Nanobody mutations at a helix and loop of NrdH-redoxin

The nanobody covers a largely nonpolar helix face and an adjoining loop, with one tyrosine and two acidic side chains, on NrdH-redoxin from a Thermoprotei archaeon. All structures here are modelled, and each change in binding is a computer's estimate for that mutant, not a measurement.

Target sequence: MKLKVYTSPSCPRCEVLKETLKKLGFPFEEADVSDSEVMAELIMRDIYLEATPALECEGRIFNSDELFQGDKVNLDVIKKVLEGGK

Starting nanobody: QVQLVESGGGLVQAGGSLRLSCAASGSTPRISIMGWYRQAPGKQREVVATSLGGFGLYYADSVKGRFTISRDNDKNTVDLQMNNLKPEDTADYYCRAGFRERRGGREPYWGQGTQVTVSS

Folding the sequences together gives this model.
Amino acid sequence: MKLKVYTSPSCPRCEVLKETLKKLGFPFEEADVSDSEVMAELIMRDIYLEATPALECEGRIFNSDELFQGDKVNLDVIKKVLEGGK
Amino acid sequence: QVQLVESGGGLVQAGGSLRLSCAASGSTPRISIMGWYRQAPGKQREVVATSLGGFGLYYADSVKGRFTISRDNDKNTVDLQMNNLKPEDTADYYCRAGFRERRGGREPYWGQGTQVTVSS
């Protein structure tokens, strides 16, 4: 299962998501969208992020509004994503 | 369903300017993203500039400060003002329209392209 977390500088929610994945024992790659090559690759894939963090699981993108309830990670959503391998 | 028509390409000397225009027509529920891409001979297609709706603009590092993307939602057009053109900007330029609904399975739209040649 390939996981990637899209992040930006000074992003508290990015840190919360990364720590949640670490605590659940799921390794992930990190890609900083302030890097123009990261953003270009997303645009070439027709992926238009609205905010960071975003989670990519097996090529599927999950946006911040799906992953969070307020400032806290929605664990039910995260577990469904990780169990589905979507 | 959606048709994209590019215009404004041509031959220009280095240091010159061109303005590309792309008009989207047809019945679409929502076009939220419009942008410009280019492909030089022997190279892969690359994103040049994209209007991400109300959240900002993207420019490739190679064109930043020289190119300006603008969108007219009333006319469903997106323009690319290209200033201080260089020979390395020579390429086929393509308009692309997309949707923010990444899970919806909607096909993105491409224009047929317009050639820009910058002579030294």
């Amino acid at each position: 299962m390939k996981l990637k977390v899209y992040t930006s500088p000074s992003c508290p929610r990015c840190e919360v998501l990364k720590e949640t994945l670490k605590k659940l024992g799921f390794p992930f790659e990190e890609a900083d969208v302030s890097d123009s090559e990261v953003m270009a690759e997303l645009i070439m894939r027709d992926i238009y992020l609205e905010a960071t963090p975003a989670l990519e699981c097996e090529g599927r993108i999950f946006n911040s509004d799906e992953l969070f309830q307020g400032d806290k990670v929605n664990l039910d959503v995260i577990k469904k994503v990780l169990e589905g391998g979507k | 369903q959606v048709q994209l028509v590019e215009s404004g390409g041509g031959l220009v000397q280095a240091g010159g300017s061109l303005r590309l225009s792309c008009a989207a027509s047809g019945s679409t529920p929502r076009i939220s993203i419009m942008g410009w891409y280019r492909q030089a001979p022997g190279k892969q297609r690359e994103v040049v500039a994209t209007s991400l709706g109300g959240f900002g603009l993207y420019y490739a590092d190679s064109v930043k400060g020289r190119f300006t993307i603008s969108r007219d939602n009333d006319k469903n057009t997106v323009d690319l003002q290209m200033n201080n053109l260089k020979p390395e900007d020579t390429a086929d330029y393509y308009c692309r329209a997309g949707f923010r609904e990444r899970r919806g399975g909607r096909e993105p739209y491409w224009g047929q392209g317009t050639q820009v040649t910058v002579s030294s």

Numbering runs sequentially along each chain, not by an antibody scheme. The target's helix presents Ser36, Met39, Ala40, Ile43 and Met44, and its loop runs from Asp46 to Thr52, with Val33 nearby. Mutations are always in the nanobody, whose binding loops are CDR1, CDR2 and CDR3. Each mutant is built from and compared with the template, the best design so far.

1. What happens with Ile33 to Arg and Arg100 to Lys? Ile33, in CDR1, lies against the target's Tyr48, while Arg100, in CDR3, hydrogen-bonds to that residue's backbone and touches Glu50. The mutant outperforms the starting design in silico and becomes the template. Arg33 still meets Tyr48, and Lys100 has no lasting contact. Arginine's flat, charged tip may suit an aromatic ring, but the contacts alone do not explain the gain.

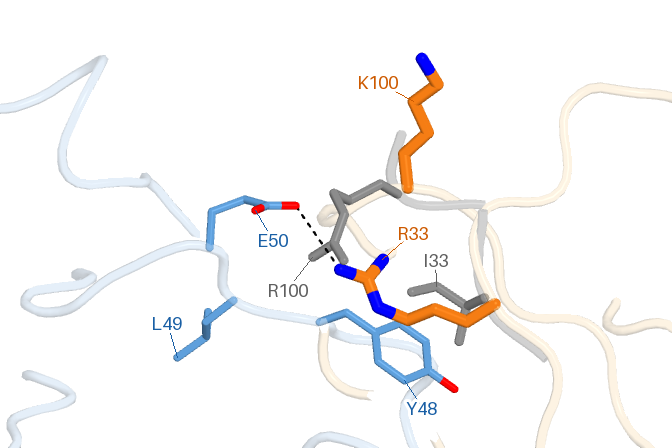
Ile33 to Arg and Arg100 to Lys near the target's Tyr48 and Glu50, with old side chains gray, new ones orange and target residues blue. Throughout, dashed lines are the polar contacts of just the one model drawn; only those that persist from model to model count as bonds in the text.

2. How do Tyr58 to Pro and Gly98 to Ser fare? Tyr58, in CDR2, covers the target's Ser36, Met39, Ala40 and Ile43; Gly98, in CDR3, has no steady partner. Predicted affinity is much lower, and no reliable complex emerges. Proline would remove a broad ring from the helix and constrain the backbone, though serine may contribute.

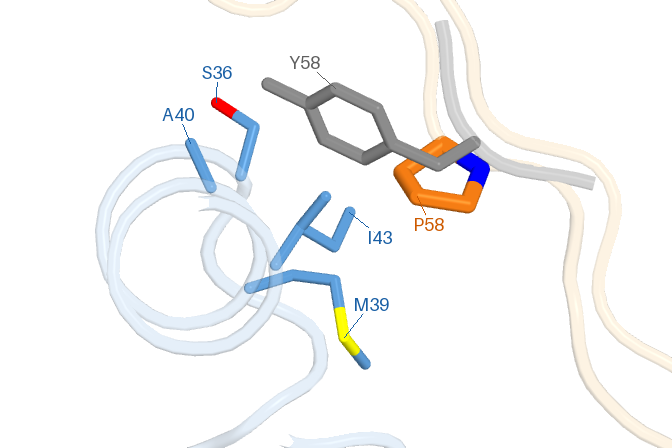
Tyr58 to Pro, overlaid on the template's pose, by the target's Ser36, Met39, Ala40 and Ile43.

3. What about Phe55 to Leu with Gly98 to Asp? Phe55, in CDR2, rests along the target's Leu49 through Thr52, while Gly98 has no regular contact. The modelled interaction gets weaker, and the binder's placement is uncertain. Leucine may cover the loop less fully, or aspartate may be unwelcome near an acidic surface.

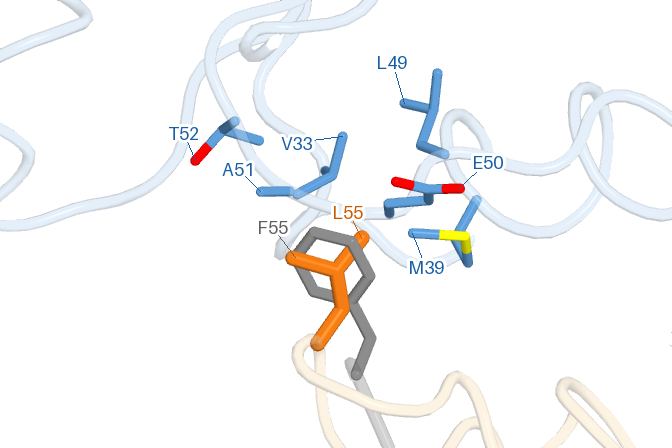
Phe55 to Leu beside the target's Leu49, Glu50, Ala51 and Thr52.

4. What comes of Phe55 to Trp and Arg102 to Glu? Phe55 lines the target's loop, and Arg102, in CDR3, only grazes the target's Asp46. The pair is predicted to be harmless, with no real gain, so the template stays. Trp55 meets the target's Val33, Glu50, Ala51 and Thr52 and hydrogen-bonds to the Leu49 backbone, suggesting room for a larger ring. Glu102 remains peripheral, which may explain why reversing its charge is tolerated.

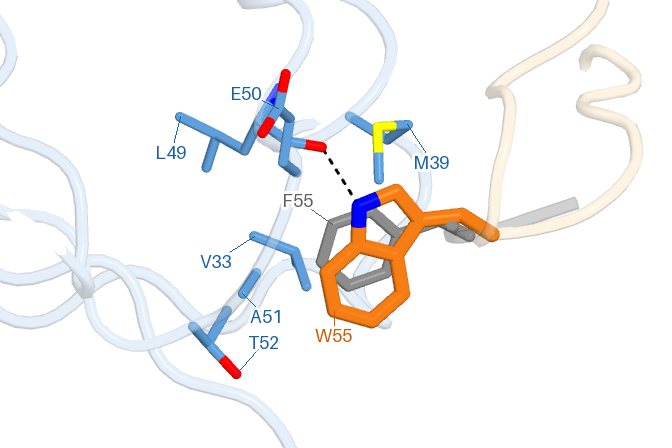
Phe55 to Trp among the target's Val33 and Leu49 through Thr52.

5. Where do Arg33 to Gly and Phe99 to Met lead? Arg33 leans on the target's Tyr48; Phe99, in CDR3, makes no persistent contact. The mutations are predicted to destabilize the complex greatly, leaving no dependable pose. Glycine offers Tyr48 no side chain, and Phe99 might also help shape its own loop.

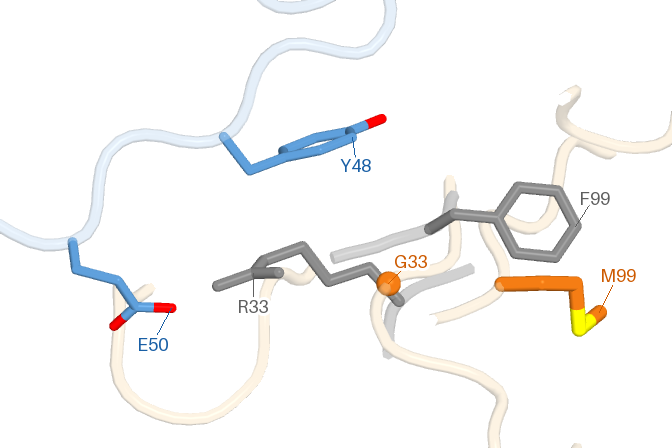
Arg33 to Gly and Phe99 to Met, overlaid on the template's pose, near the target's Tyr48 and Glu50.

6. How does the binder take Tyr58 to Asn, Phe99 to Leu and Lys100 to Thr? Tyr58 spans the target's helix, whereas the two CDR3 residues have no stable contacts. This mutant badly underperforms in silico, and its position is unresolved. Small, polar asparagine seems a poor cover for the target's Met39 and Ile43, although the three mutations cannot be separated.

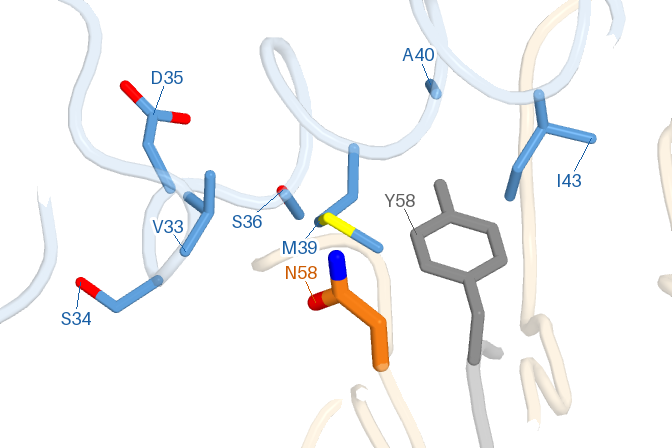
Tyr58 to Asn facing the target's Ser36, Met39, Ala40 and Ile43.

7. What follows from Phe55 to Val and Arg103 to Gln? Phe55 contacts the target's Leu49 through Thr52, and Arg103, in CDR3, has no steady partner in this template. The modelled interaction gets far weaker, with no trustworthy arrangement. Valine may be too short to span the loop, and losing a positive charge could add to the cost.

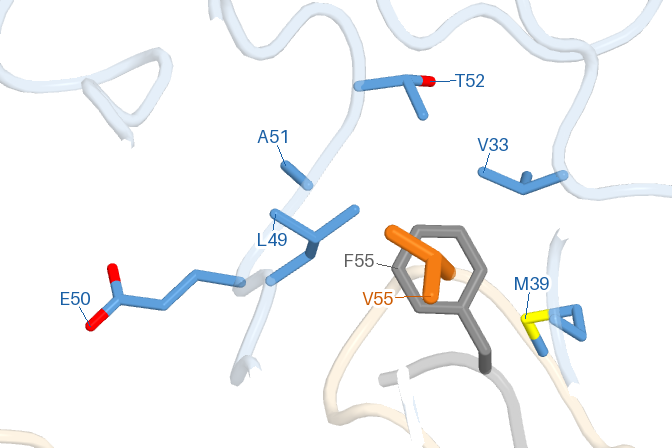
Phe55 to Val alongside the target's Leu49 through Thr52.

8. What is the effect of Arg33 to Gln with Gly54 to Asp? Arg33 adjoins the target's Tyr48, and Gly54, in CDR2, brushes its Glu50. The combination is predicted to be very harmful, and the model cannot place the binder reliably. Removing a positive charge while adding a negative one near Glu50 plausibly creates repulsion.

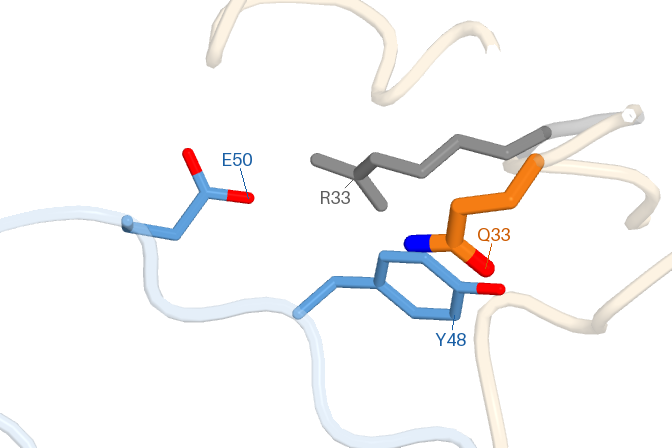
Arg33 to Gln, overlaid on the template's pose, near the target's Tyr48 and Glu50.

9. What do Tyr58 to Asp and Arg96 to Tyr do? Tyr58 sits on the helix, and Arg96, in CDR3, forms a salt bridge with the target's Asp46. Predicted affinity falls steeply, and no convincing pose remains. Either mutation could be responsible: one brings charge to a nonpolar patch, and the other removes an ion pair.

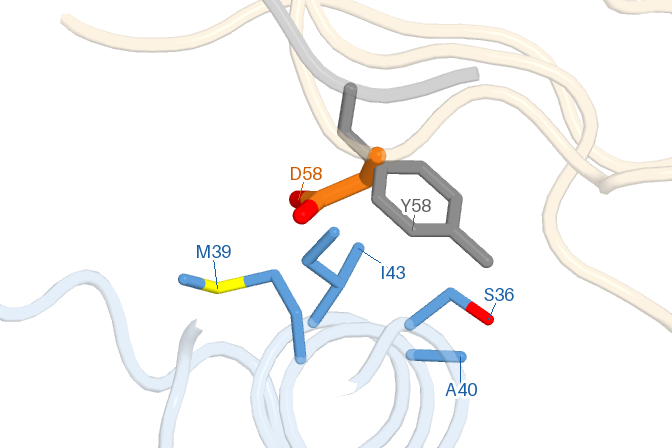
Tyr58 to Asp, overlaid on the template's pose, by the target's Met39, Ala40 and Ile43.

10. How do Tyr58 to Phe and Gly98 to Ala compare with the template? Tyr58 touches the target's Ser36, Met39, Ala40 and Ile43, while Gly98 has no firm contact. Predicted affinity is higher, and both mutations enter the template. Phe58 keeps those partners, so the hydroxyl appears dispensable. Ala98 gains no contact but might steady CDR3; either could supply the benefit.

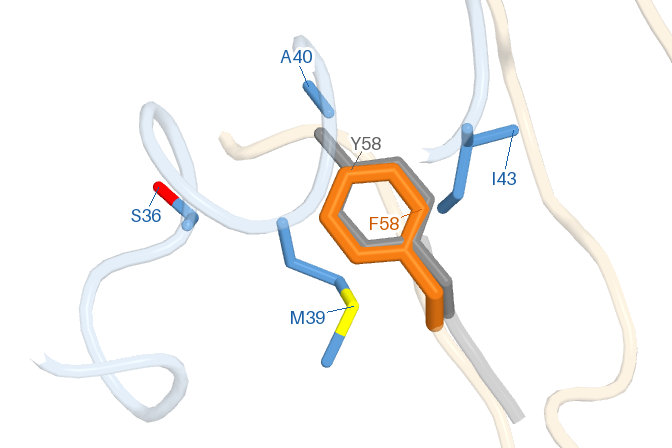
Tyr58 to Phe against the target's Ser36, Met39, Ala40 and Ile43.

11. What results from Arg33 to Pro, Leu52 to Ile and Phe58 to Leu? Arg33 meets the target's Tyr48, Leu52 in CDR2 touches its Met39, Ile43 and Tyr48, and Phe58 covers the helix. The trio is predicted to destabilize the complex severely, and docking is uncertain. Three contact residues change shape together, so nonpolar character alone seems insufficient.

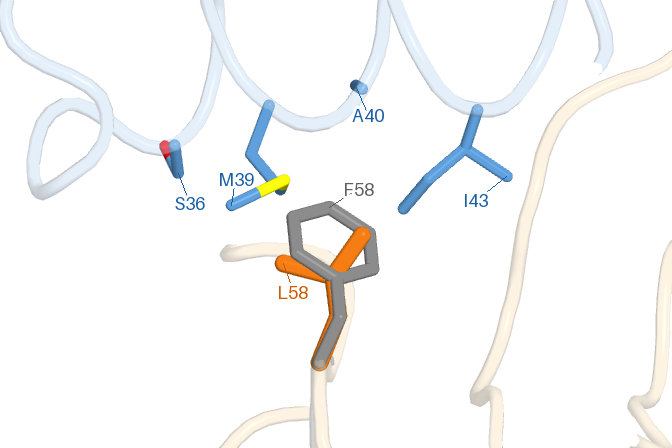
Phe58 to Leu, overlaid on the template's pose, by the target's Met39, Ala40 and Ile43.

12. And Thr50 to Leu together with Phe58 to Leu? Both CDR2 residues touch the target's Ile43, with Phe58 also reaching Ser36, Met39 and Ala40. In silico the mutant underperforms by a wide margin and finds no settled position. Leu50 may crowd the helix, while Leu58 lacks a ring's flat face.

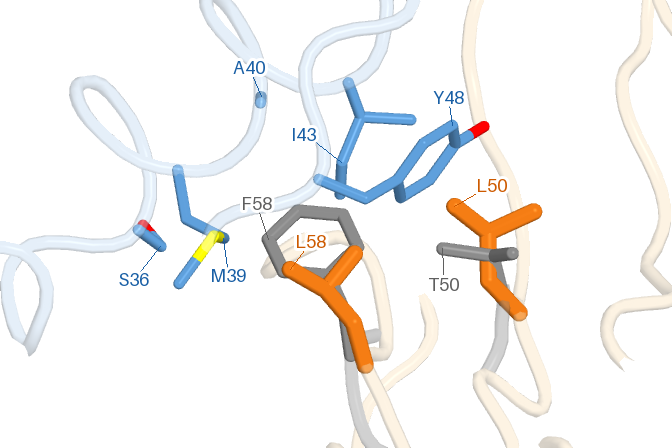
Thr50 to Leu and Phe58 to Leu, overlaid on the template's pose, around the target's Ile43.

13. What changes with Arg33 to Asn and Phe55 to Met? Arg33 borders the target's Tyr48, and Phe55 follows its Leu49 through Thr52. The modelled interaction gets weaker. Asn33 still reaches Tyr48, but Met55 retains only Glu50. Reduced coverage of the loop is a likely cause, perhaps alongside the lost charge.

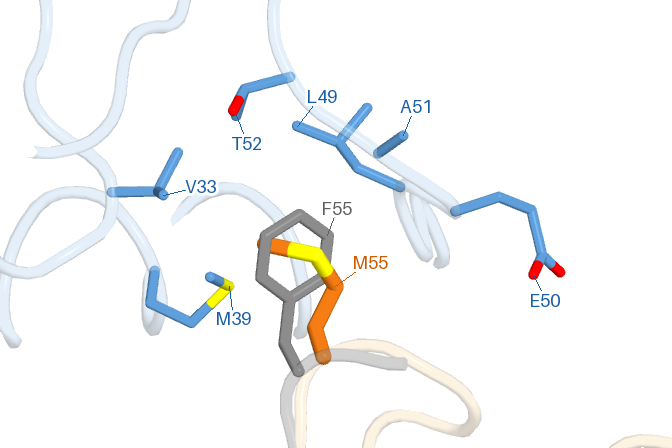
Phe55 to Met next to the target's Leu49 through Thr52.

14. How do Phe58 to Tyr and Arg96 to Leu turn out? Phe58 lies on the helix, and Arg96 pairs with the target's Asp46. Predicted affinity is far lower, without a credible pose. Since earlier templates accommodate Tyr58, the lost salt bridge is the stronger suspect.

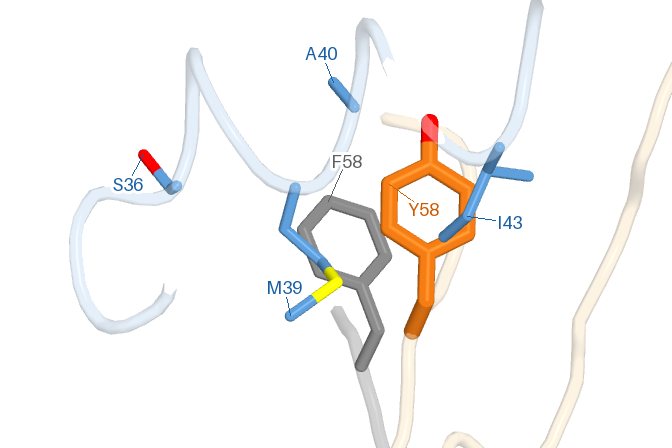
Phe58 to Tyr beside the target's Ser36, Met39, Ala40 and Ile43.

15. What happens under Leu52 to Trp and Phe55 to Glu? Leu52 contacts the target's Met39, Ile43 and Tyr48, and Phe55 its Leu49 through Thr52. Predicted affinity is about the same, and the template stands. Glu55 leaves the interface, but Trp52 keeps leucine's partners and hydrogen-bonds to the target's Leu49 backbone, while the binder's Thr50 now reaches Tyr48. These gains may offset the missing ring.

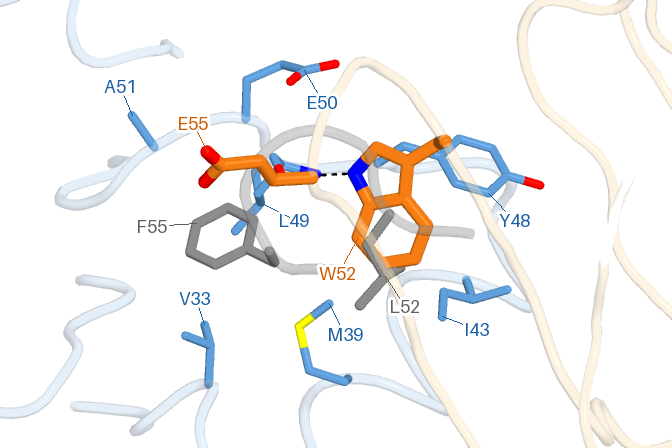
Leu52 to Trp and Phe55 to Glu near the target's Met39, Ile43, Tyr48 and Leu49.

16. What of Arg33 to Glu with Phe58 to Ile? Arg33 sits against the target's Tyr48, and Phe58 against its helix. The pair is predicted to be highly harmful, yielding no well-defined complex. Glutamate may be repelled by the acidic loop, and isoleucine may cover the helix poorly.

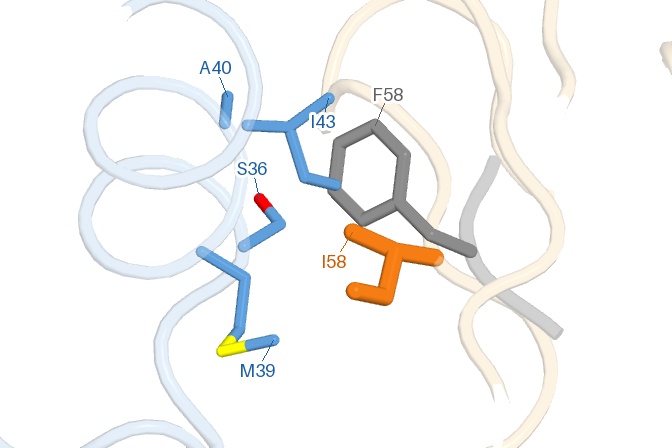
Phe58 to Ile, overlaid on the template's pose, by the target's Met39, Ala40 and Ile43.

17. What do Ser32 to Val, Gly53 to Glu and Arg106 to Tyr bring? These residues, in CDR1, CDR2 and CDR3 respectively, have no consistent target contacts. Together the mutations are predicted to stabilize the complex, and all are kept. Tyr106 lies against the target's Tyr48 and hydrogen-bonds to Glu50, Val32 skims Tyr48, and Glu53 stays unengaged. The binder's Arg33 gains a hydrogen bond to the Ile47 backbone, Phe55 reaches Val33, and Ala98 meets Tyr48, though framework Tyr37 loses its hydrogen bond to Tyr48. Fuller enclosure of Tyr48 probably helps, but no mutation is tested alone.

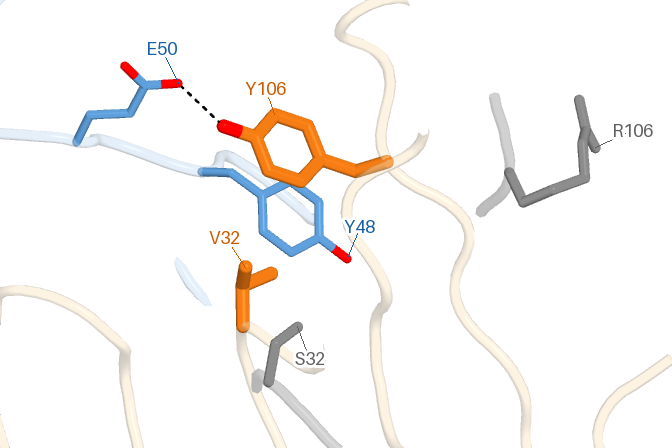
Arg106 to Tyr and Ser32 to Val near the target's Tyr48 and Glu50, with the old binder overlaid on the new pose.

18. What is the result of Gly54 to Ala and Pro108 to Ala? Gly54 now has no steady partner, and Pro108, in CDR3, lightly touches the target's Tyr48. The modelled interaction gets stronger, and both are retained. Ala54 meets the target's Glu50, while Ala108 remains marginal. The binder's Arg33 gains Ile43, but Thr50 loses Ile43, Leu52 loses Met39 and Phe55 loses Glu50. The added methyl may improve the fit, though these mixed shifts leave the cause open.

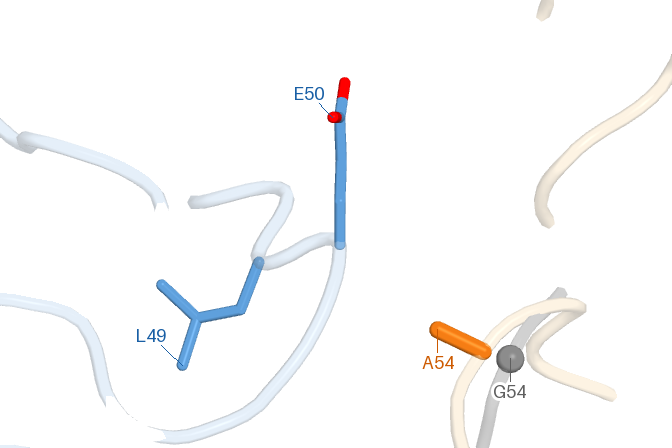
Gly54 to Ala beside the target's Leu49 and Glu50.

Mutant 18 is the best design overall, with a confidently modelled interface and much higher predicted affinity than the start.

Final nanobody: QVQLVESGGGLVQAGGSLRLSCAASGSTPRIVRMGWYRQAPGKQREVVATSLEAFGLFYADSVKGRFTISRDNDKNTVDLQMNNLKPEDTADYYCRAAFKERRGGYEAYWGQGTQVTVSS

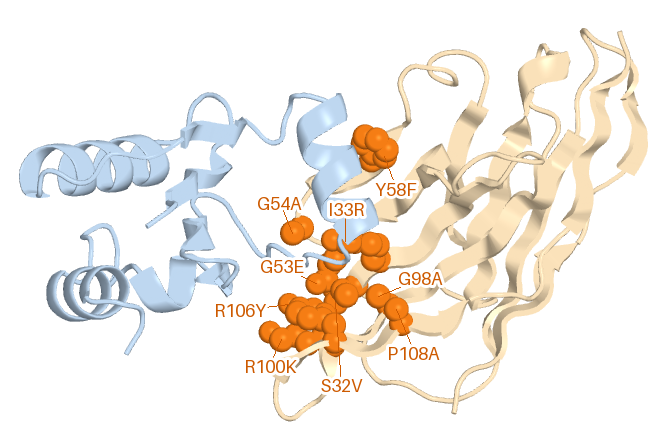
The final complex, with the target pale blue, the binder pale orange and side chains that differ from the start as orange spheres.

Because mutations come in groups, individual preferences are inferences. On the target's helix, the predictions favor nonpolar cover: an aromatic ring at binder position 58, supported by Leu52 and framework Tyr37 and Val47, with Asp61 hydrogen-bonding to the target's Ser36. Along the target's loop they favor a large ring at binder position 55 and small Ala54 beside it. The target's Tyr48 appears best surrounded, here by the binder's Arg33, Ala98 and Tyr106. Its acidic residues suit complementary partners: Arg96 forms a salt bridge with Asp46, while Glu50 takes a salt bridge from Lys100 and a hydrogen bond from Tyr106.

The predictions argue against nonaromatic residues at binder position 58, replacing Arg33 or Arg96, and giving up the ring at 55 without compensation such as Trp52. Acidic residues at 33, 54, 58 or 98 appear only in mutants that underperform in silico, whereas those at 53 and 102, with little or no target contact, seem tolerated.